# Substitutions in an antibody Fv against a GIY-YIG domain protein

The target was a GIY-YIG domain-containing protein from an Omnitrophica bacterium: MASLNMQGPYVLVPDKIDEVVPAKTPGNYAIGYVADSDFIVRYVGRASTDLNRELKGMVYRLSDCLFFKFSMAKSSKEAFKKECINYHDFGGNTQLKNTGHPVRRNGEEDWKCPCCDV

The starting Fv, with heavy (HC) and light (LC) chains each numbered sequentially, was: VH: QVQLVQSGAEVKKPGSSVKVSCKASGGSSSTNAFSWVRQAPGQGLEWMGGILQTFNLTNYAQKFQGRVTITADESTSTAYMELSSLRSEDTAVYYCAREEFVDEPGPRLGLPGMDIWGQGTTVTVSS VL: QSALTQPASVSASPGQSITISCTGTSSDYGYLNFVSWYQQHPGKAPKLLIFDVSKRPSGVSHRFSGSKSGNTASLTISGLQAEDEADYYCASDGDEGTIVFGTGTKVTVL

Computed backbone of the complex, before any changes:
């Protein structure tokens, strides 16, 4: 059974994000809903520099997914690796709302997914 | 049917500020998010920033950070964009646009898109 | 700041299909997790054609379709008509809730 190894779930609103998510650090998140006491993952992501601000950006972009989990990462590269693992563990774009494999950003061209050749 | 009506054209001197308004009217119950997008003559679209009204949560493009302030007044269904320290290169048409979650049943994740646009406000910055 | 890369122009005859590319690179802040497409006729505000990579708003012709593969999103216009002559822009997500537009493509119907 796949595990996010994350804190939460918490309601996805700015006040809760400020309460539980440290600013100015990289990290990972999952967004979804709660059914029968289980957190159902619908989207996974990462922040390279500021997880607090990244999650607030997701409040801006989402309509119906009301909860999040998160974890801090030691570096942006570790956040990329964990995002890849979470993407594959939770079914990739066949089950998640993610439209594709985690992307590499500026300066990340040679980072490798631990789960596939993408 | 929702409409966005913007304030009229403005001519400004360098160093001054401009504040453009954008009033939502018509059918829809509430507007969650507004974006501001500008287009200099002969140029493409440039996102400046936006606001999510429910939480008074703003985002700004890095280029405009420190010069742009976006606000909203829920009681009048009006958003505002103020751009300070104007320069000649700020001459452009300024659009407001609404981001809304479109017709799809069930939980949605995604960028709803800027589905309703104002008519644009021409701001000319001249010495 | 970098923008998403689009071809400057594309042309074709009525009835043909065209595809407009929108490329995010490792040097751009446009990540293509969420992609929208806009049509703009001269002197007019942009109009939303596609959101969430491939979804059409109500009232937009099925001749417009969107897709994504790797770091490239695509808008396809099938059955090209004279009124499709316009500028087309992609937009995508950046960091922390920001939005990045593409460079724009002028479509000419021959």
């Amino acid at each position: 059974m796949a595990s996010l190894n994350m804190q939460g779930p918490y309601v996805l609103v700015p006040d809760k994000i400020d309460e539980v998510v440290p600013a100015k650090t990289p990290g990972n998140y999952a967004i979804g809903y709660v059914a029968d006491s289980d957190f159902i993952v619908r989207y996974v992501g990462r922040a390279s520099t500021d997880l607090n601000r990244e999650l607030k950006g997701m409040v801006y972009r989402l309509s119906d997914c009301l909860f999040f989990k998160f974890s801090m990462a030691k570096s942006s590269k570790e956040a990329f690796k964990k995002e890849c693992i979470n993407y594959h563990d939770f079914g990739g774009n066949t089950q998640l709302k993610n439209t594709g494999h985690p992307v590499r950003r500026n300066g990340e061209e040679d980072w490798k997914c631990p789960c596939c050749d993408v | 049917q929702v409409q966005l009506v913007q304030s009229g054209a403005e001519v400004k001197k360098p160093g001054s500020s401009v504040k453009v308004s954008c009033k939502a009217s018509g059918g829809s119950s509430s507007t969650n998010a507004f974006s501001w997008v500008r287009q200099a003559p002969g140029q493409g679209l440039e996102w400046m920033g936006g606001i999510l009204q429910t939480f008074n949560l703003t985002n700004y493009a890095q280029k405009f950070q420190g010069r742009v302030t976006i606000t909203a007044d829920e009681s009048t269904s009006t958003a505002y964009m103020e751009l300070s320290s104007l320069r000649s290169e700020d001459t452009a048409v300024y659009y407001c646009a609404r981001e809304e979650f479109v017709d799809e049943p069930g939980p949605r994740l995604g960028l709803p898109g800027m589905d309703i646009w104002g008519q644009g406000t021409t701001v000319t910055v001249s010495s | 700041q970098s923008a998403l890369t689009q071809p400057a122009s594309v042309s074709a005859s009525p009835g043909q299909s065209i595809t407009i590319s929108c490329t995010g690179t490792s040097s751009d802040y446009g990540y293509l997790n969420f992609v929208s497409w806009y049509q703009q006729h001269p002197g007019k505000a942009p109009k939303l054609l596609i959101f969430d990579v491939s979804k059409r708003p109500s009232g937009v012709s099925h001749r417009f379709s969107g897709s994504k593969s790797g770091n490239t999103a695509s808008l396809t216009i099938s059955g090209l008509q004279a009124e499709d002559e316009a500028d087309y822009y992609c937009a995508s997500d950046g960091d922390e809730g920001t939005i990045v537009f593409g460079t724009g493509t002028k479509v000419t119907v021959l």

All structures and binding effects described here were predicted by computation, and none was measured in a laboratory.

## HC L109S

HC Leu109, in CDR-H3, lay against target Leu62 and Lys97. Replacing it with serine was predicted to strengthen binding, and this mutant became the current lead. The serine made no persistent contact in this model, so the contacts did not explain the gain.

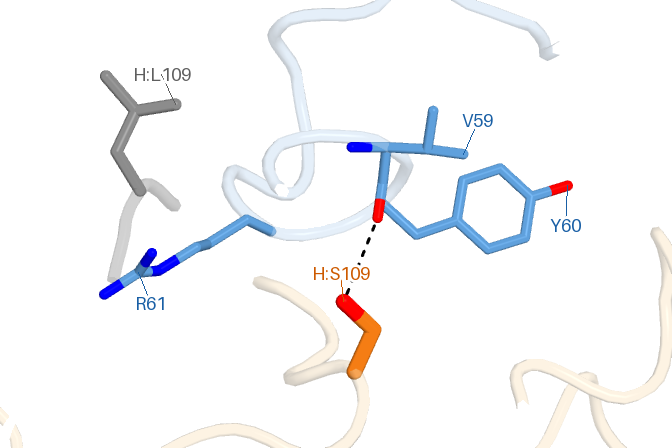
HC L109S near target Val59, Tyr60 and Arg61, with the old binder overlaid on the new pose (old side chain gray, new orange, target blue). The close-ups each come from a single predicted structure, whose polar contacts are dashed; the text follows the consensus of the predictions, so the two can differ.

## HC F55L/LC D95Q

HC Phe55, in CDR-H2, covered target Val13, Pro14, Val59 and Tyr60. LC Asp95, in CDR-L3, formed a salt bridge with target Arg105 while sitting near the like-charged Glu54.

The mutant ranked far worse than the current lead. The leucine reached only Tyr60, and the neutral glutamine merely grazed Glu54. Reduced hydrophobic coverage, the missing salt bridge or both could have been responsible.

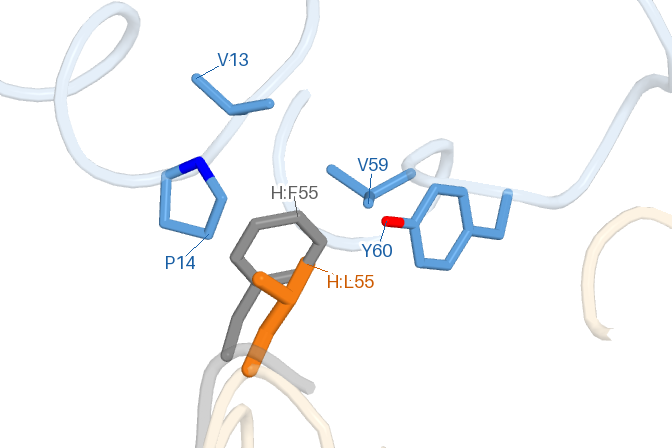
HC F55L with target Val13, Pro14, Val59 and Tyr60.

## LC E96D/G97Y

In CDR-L3, LC Glu96 hydrogen-bonded to target Thr49, packed and formed a salt bridge with Arg53, and bonded through its backbone to Glu54, although the like-charged Asp50 lay nearby. LC Gly97 brushed target Gly57.

These substitutions were expected to hurt greatly, and no reliable binding arrangement emerged. Aspartate may have been too short to reach its partners, or tyrosine too large for a glycine site.

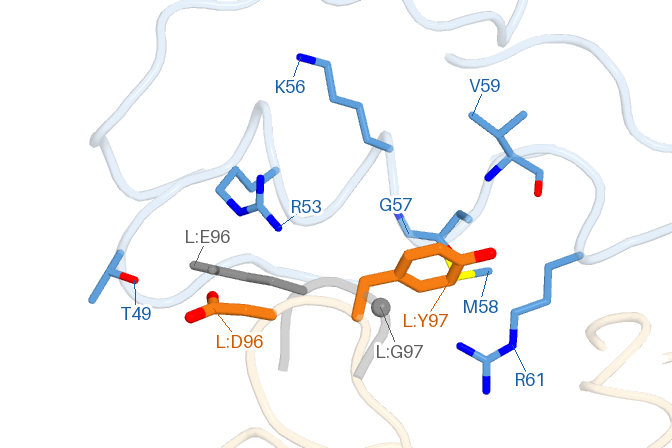
LC E96D/G97Y overlaid on the earlier pose, near target Thr49, Arg53 and Gly57.

## HC P105L/LC N33W

HC Pro105, in CDR-H3, had no stable target contact, while the backbone of LC Asn33, in CDR-L1, hydrogen-bonded to target Thr99. The pair was predicted to weaken binding severely, and the complex could not be modelled with confidence. Tryptophan may have crowded the Thr99 loop, or losing proline may have loosened CDR-H3.

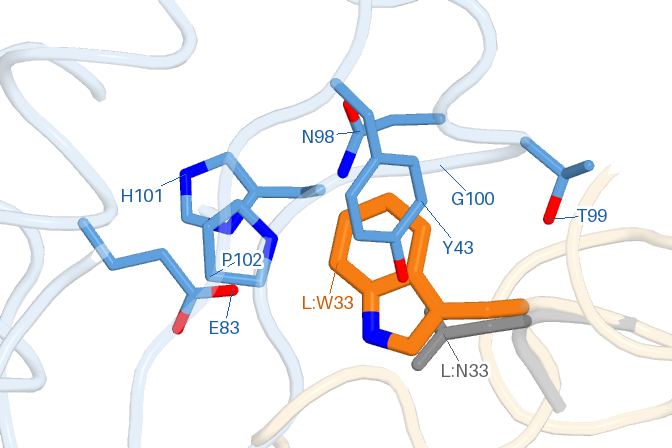
LC N33W overlaid on the earlier pose, near target Tyr43, Asn98 and Thr99.

## HC P107L/LC Y29M

Neither HC Pro107 in CDR-H3 nor LC Tyr29 in CDR-L1 touched the target consistently. This mutant ranked far below the current lead and had no dependable pose. Direct contacts offered no explanation, though either original residue might have supported the shape of its loop.

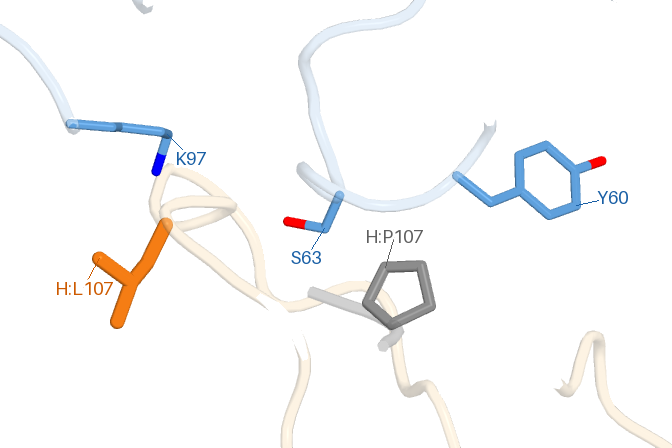
HC P107L overlaid on the earlier pose, near target Tyr60, Ser63 and Lys97.

## HC L57S

HC Leu57, in CDR-H2, rested on target Lys56 and Val59. Serine here was predicted to diminish binding sharply, leaving the placement of the Fv uncertain. A small polar side chain probably could not cover the valine and the hydrocarbon stem of the lysine as leucine had.

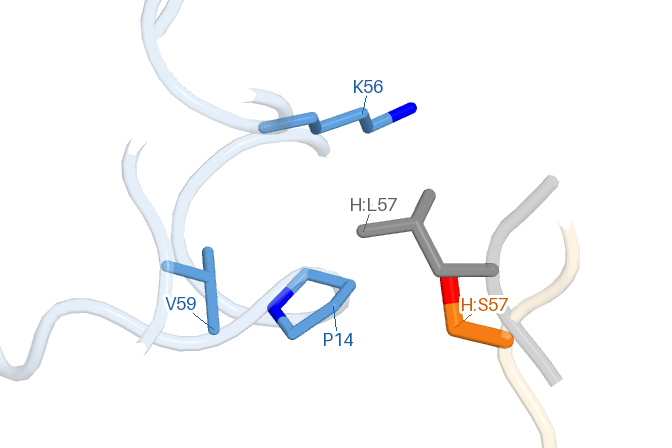
HC L57S with target Pro14, Lys56 and Val59.

## HC L111R/LC D95E

HC Leu111, in CDR-H3, packed against target Arg61, and LC Asp95 still paired with target Arg105 near Glu54. Together the substitutions were expected to help, and both entered the current lead.

LC Glu95 kept the salt bridge, packed along Arg105 and gained a hydrogen bond to target Ser48, without the close approach to Glu54. HC Arg111 lay against Arg61 despite their shared charge. LC Asn33 also added hydrogen bonds to target Tyr43 and Thr99. Glutamate's longer reach plausibly contributed, but neither substitution was tested alone.

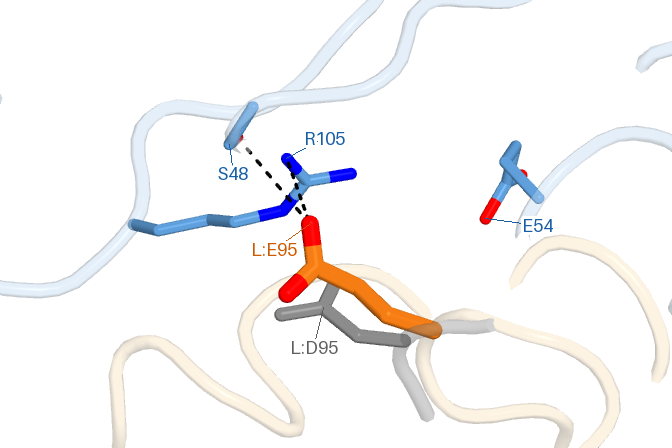
LC D95E with target Ser48, Glu54 and Arg105.

## HC R111K/LC N33F

HC Arg111 lay against target Arg61, and LC Asn33 now held hydrogen bonds to target Tyr43 and to both the side chain and backbone of Thr99. The mutant ranked much worse.

The Fv shifted, and the lysine found no lasting partner. The phenylalanine packed against target Tyr43, Leu62 and Lys97, but LC Tyr31, Phe34 and Glu95 lost contacts with target Val103, Tyr43 and Ser48, respectively. The new packing apparently did not make up for the lost interactions.

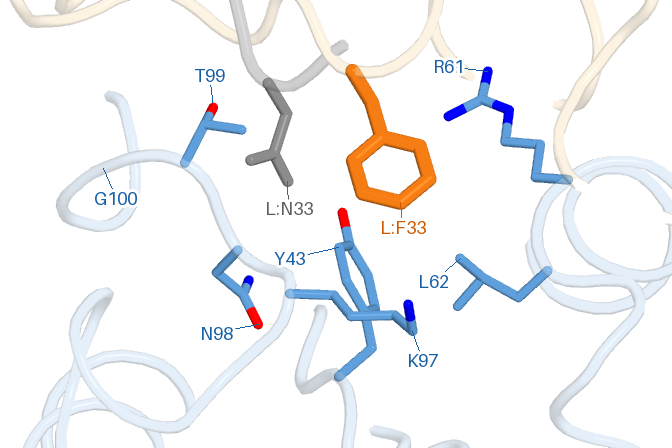
LC N33F with target Tyr43, Leu62, Lys97 and Thr99.

## LC E95D/G97L

LC Glu95 engaged target Ser48 and Arg105, while LC Gly97 lightly touched target Gly57 and Arg61. A large weakening of binding was predicted, with no trustworthy pose. Because earlier leads had accommodated Asp95, the leucine was the likelier culprit, although the shorter acid may have added to the loss.

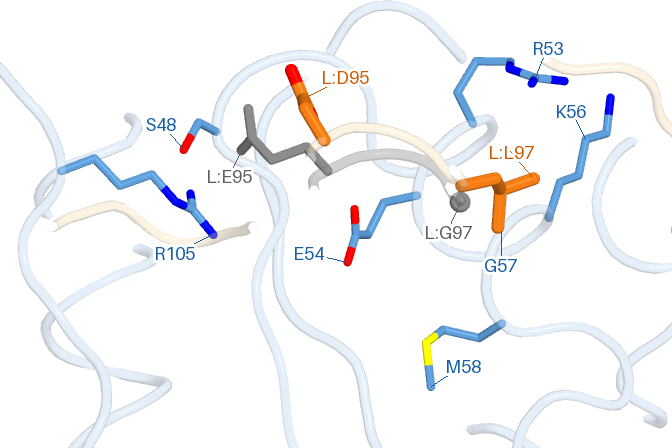
LC E95D/G97L overlaid on the earlier pose, near target Ser48, Gly57 and Arg105.

## LC G97F

This mutant changed only LC Gly97, beside target Gly57 and Arg61. The substitution was expected to hurt badly.

The ring only skimmed target Arg53, Gly57 and Arg61, and the Fv moved. Contacts formed elsewhere, but HC Leu52 left target Val59, HC Phe55 left target Val13, and LC Asn33 lost its bond to the backbone of target Thr99. Together with the tyrosine and leucine mutants, this suggested that the position needed glycine's small size or backbone flexibility.

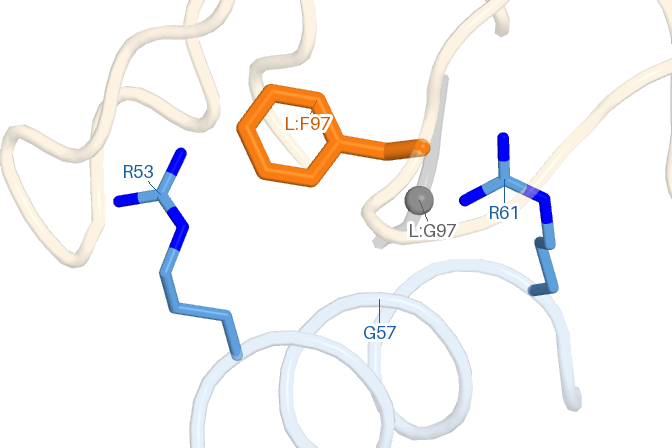
LC G97F with target Arg53, Gly57 and Arg61.

## LC N33G/F34Q

LC Asn33 hydrogen-bonded to target Tyr43 and Thr99, and neighbouring LC Phe34 packed against target Tyr43 and Leu62. The mutant ranked worse than the current lead.

Glycine scarcely reached Thr99, and glutamine made no steady contact. As the pose shifted, LC Tyr31 left target Val103 and framework LC Lys68 lost its hydrogen bond to Thr99. CDR-L1 had probably given up both polar and hydrophobic anchoring.

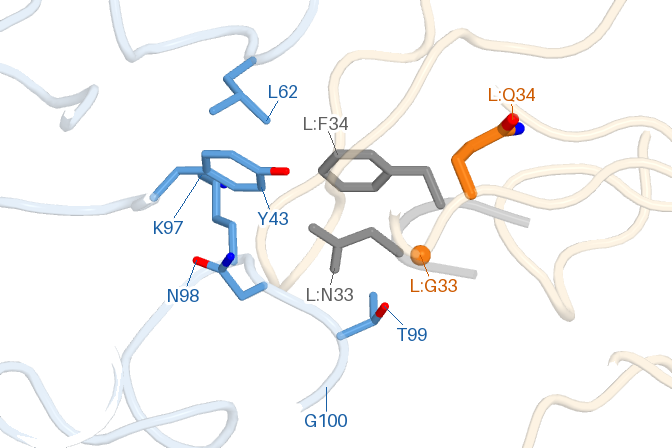
LC N33G/F34Q with target Tyr43, Leu62 and Thr99.

## HC T58L/LC N33L

HC Thr58, in CDR-H2, had no regular target partner, whereas LC Asn33 bonded to target Tyr43 and Thr99. The two leucines were predicted to diminish binding greatly, and no confident arrangement was found. Like the other replacements for Asn33, leucine lacked its hydrogen-bonding amide. That was a plausible cause, but each had come with a second substitution.

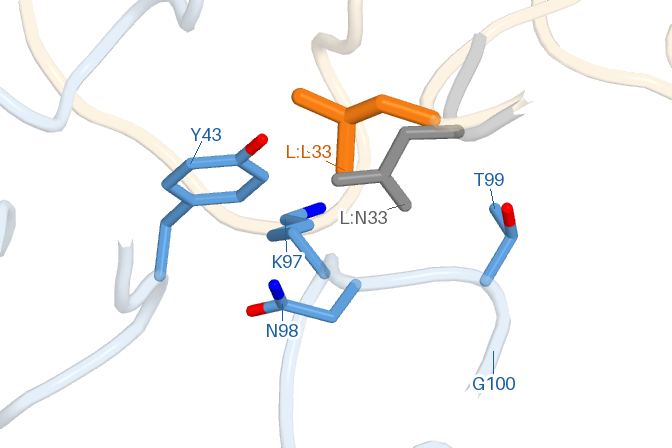
LC N33L overlaid on the earlier pose, near target Tyr43 and Thr99.

## LC G30E

LC Gly30, in CDR-L1, made only glancing contact with target Val103. With glutamate there, the mutant ranked far worse and could not be placed reliably. The charged side chain may have lacked room, or the loop may have required a backbone conformation that favors glycine.

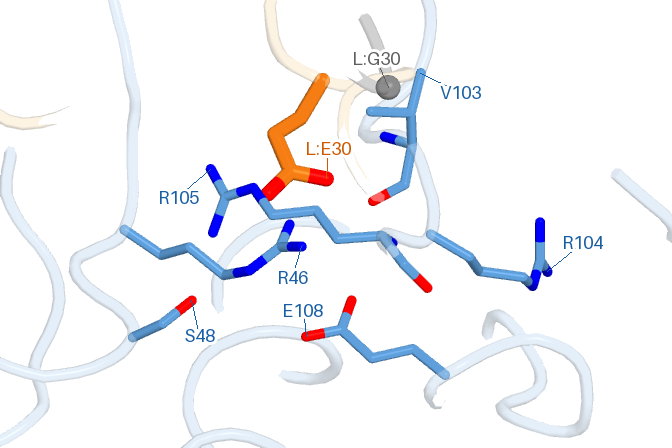
LC G30E overlaid on the earlier pose, near target Arg46, Val103 and Arg105.

## HC N32S/LC Y31R

HC Asn32, in CDR-H1, had no sustained target contact. LC Tyr31, in CDR-L1, packed against target Val103 and Arg105 and hydrogen-bonded to the latter. The pair was predicted to boost binding and joined the current lead.

LC Arg31 gave up the Arg105 contacts but stayed on Val103 and formed a salt bridge with target Glu54. LC Ser26 gained packing against target Glu109, while LC Asn33 lost one bond to target Thr99. HC Ser32 remained without a partner, making the new salt bridge a likely, though unisolated, source of the gain.

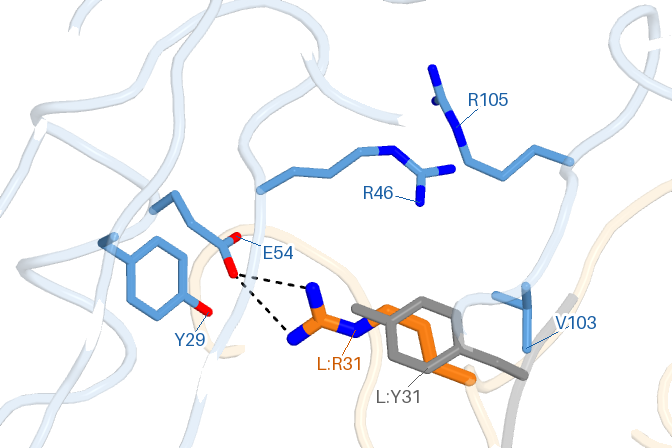
LC Y31R with target Glu54, Val103 and Arg105.

## HC N32S/L109S/L111R and LC Y31R/D95E

The best design carried these substitutions, ranked far better than the starting Fv and had a confidently predicted interface. Its sequence was: VH: QVQLVQSGAEVKKPGSSVKVSCKASGGSSSTSAFSWVRQAPGQGLEWMGGILQTFNLTNYAQKFQGRVTITADESTSTAYMELSSLRSEDTAVYYCAREEFVDEPGPRSGRPGMDIWGQGTTVTVSS VL: QSALTQPASVSASPGQSITISCTGTSSDYGRLNFVSWYQQHPGKAPKLLIFDVSKRPSGVSHRFSGSKSGNTASLTISGLQAEDEADYYCASDGEEGTIVFGTGTKVTVL

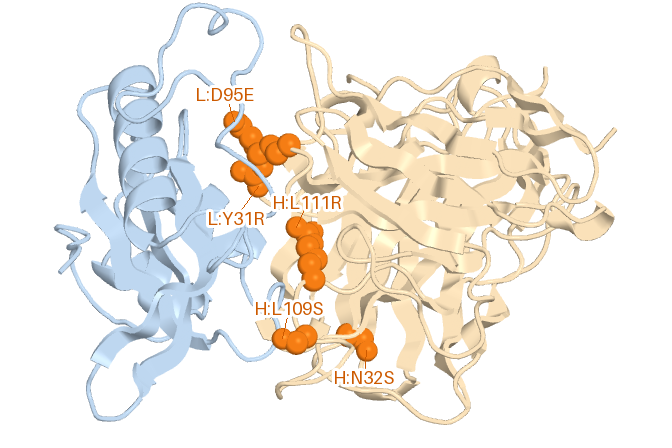
The whole final complex, with the target pale blue, the binder pale orange and side chains differing from the start as orange spheres.

## What the target wants from a binder

The predictions favored large hydrophobic side chains in CDR-H2. HC Leu52 and Phe55 covered the target patch of Val13, Pro14, Val59 and Tyr60, with HC Leu57 on target Lys56. In CDR-H3, they favored serine over leucine at HC 109, which in the final model hydrogen-bonded to target Asp64 and Lys97. Target Arg61 formed a salt bridge with HC Glu99 and packed against HC Arg111.

On the light chain, the favored pattern was long, complementary charges: LC Glu95 for target Arg105, LC Glu96 for target Arg53 and LC Arg31 for target Glu54. Around target Tyr43, Leu62 and Thr99, it was a compact amide at LC 33 beside an aromatic ring at LC 34. Support for these preferences came largely from paired substitutions.

The clearest changes to avoid, each tested alone, were serine at HC 57, glutamate at LC 30 and phenylalanine at LC 97. The predictions also disfavored every mutant that replaced LC Asn33 or a CDR-H3 proline. Having few target contacts did not make a position safe to change.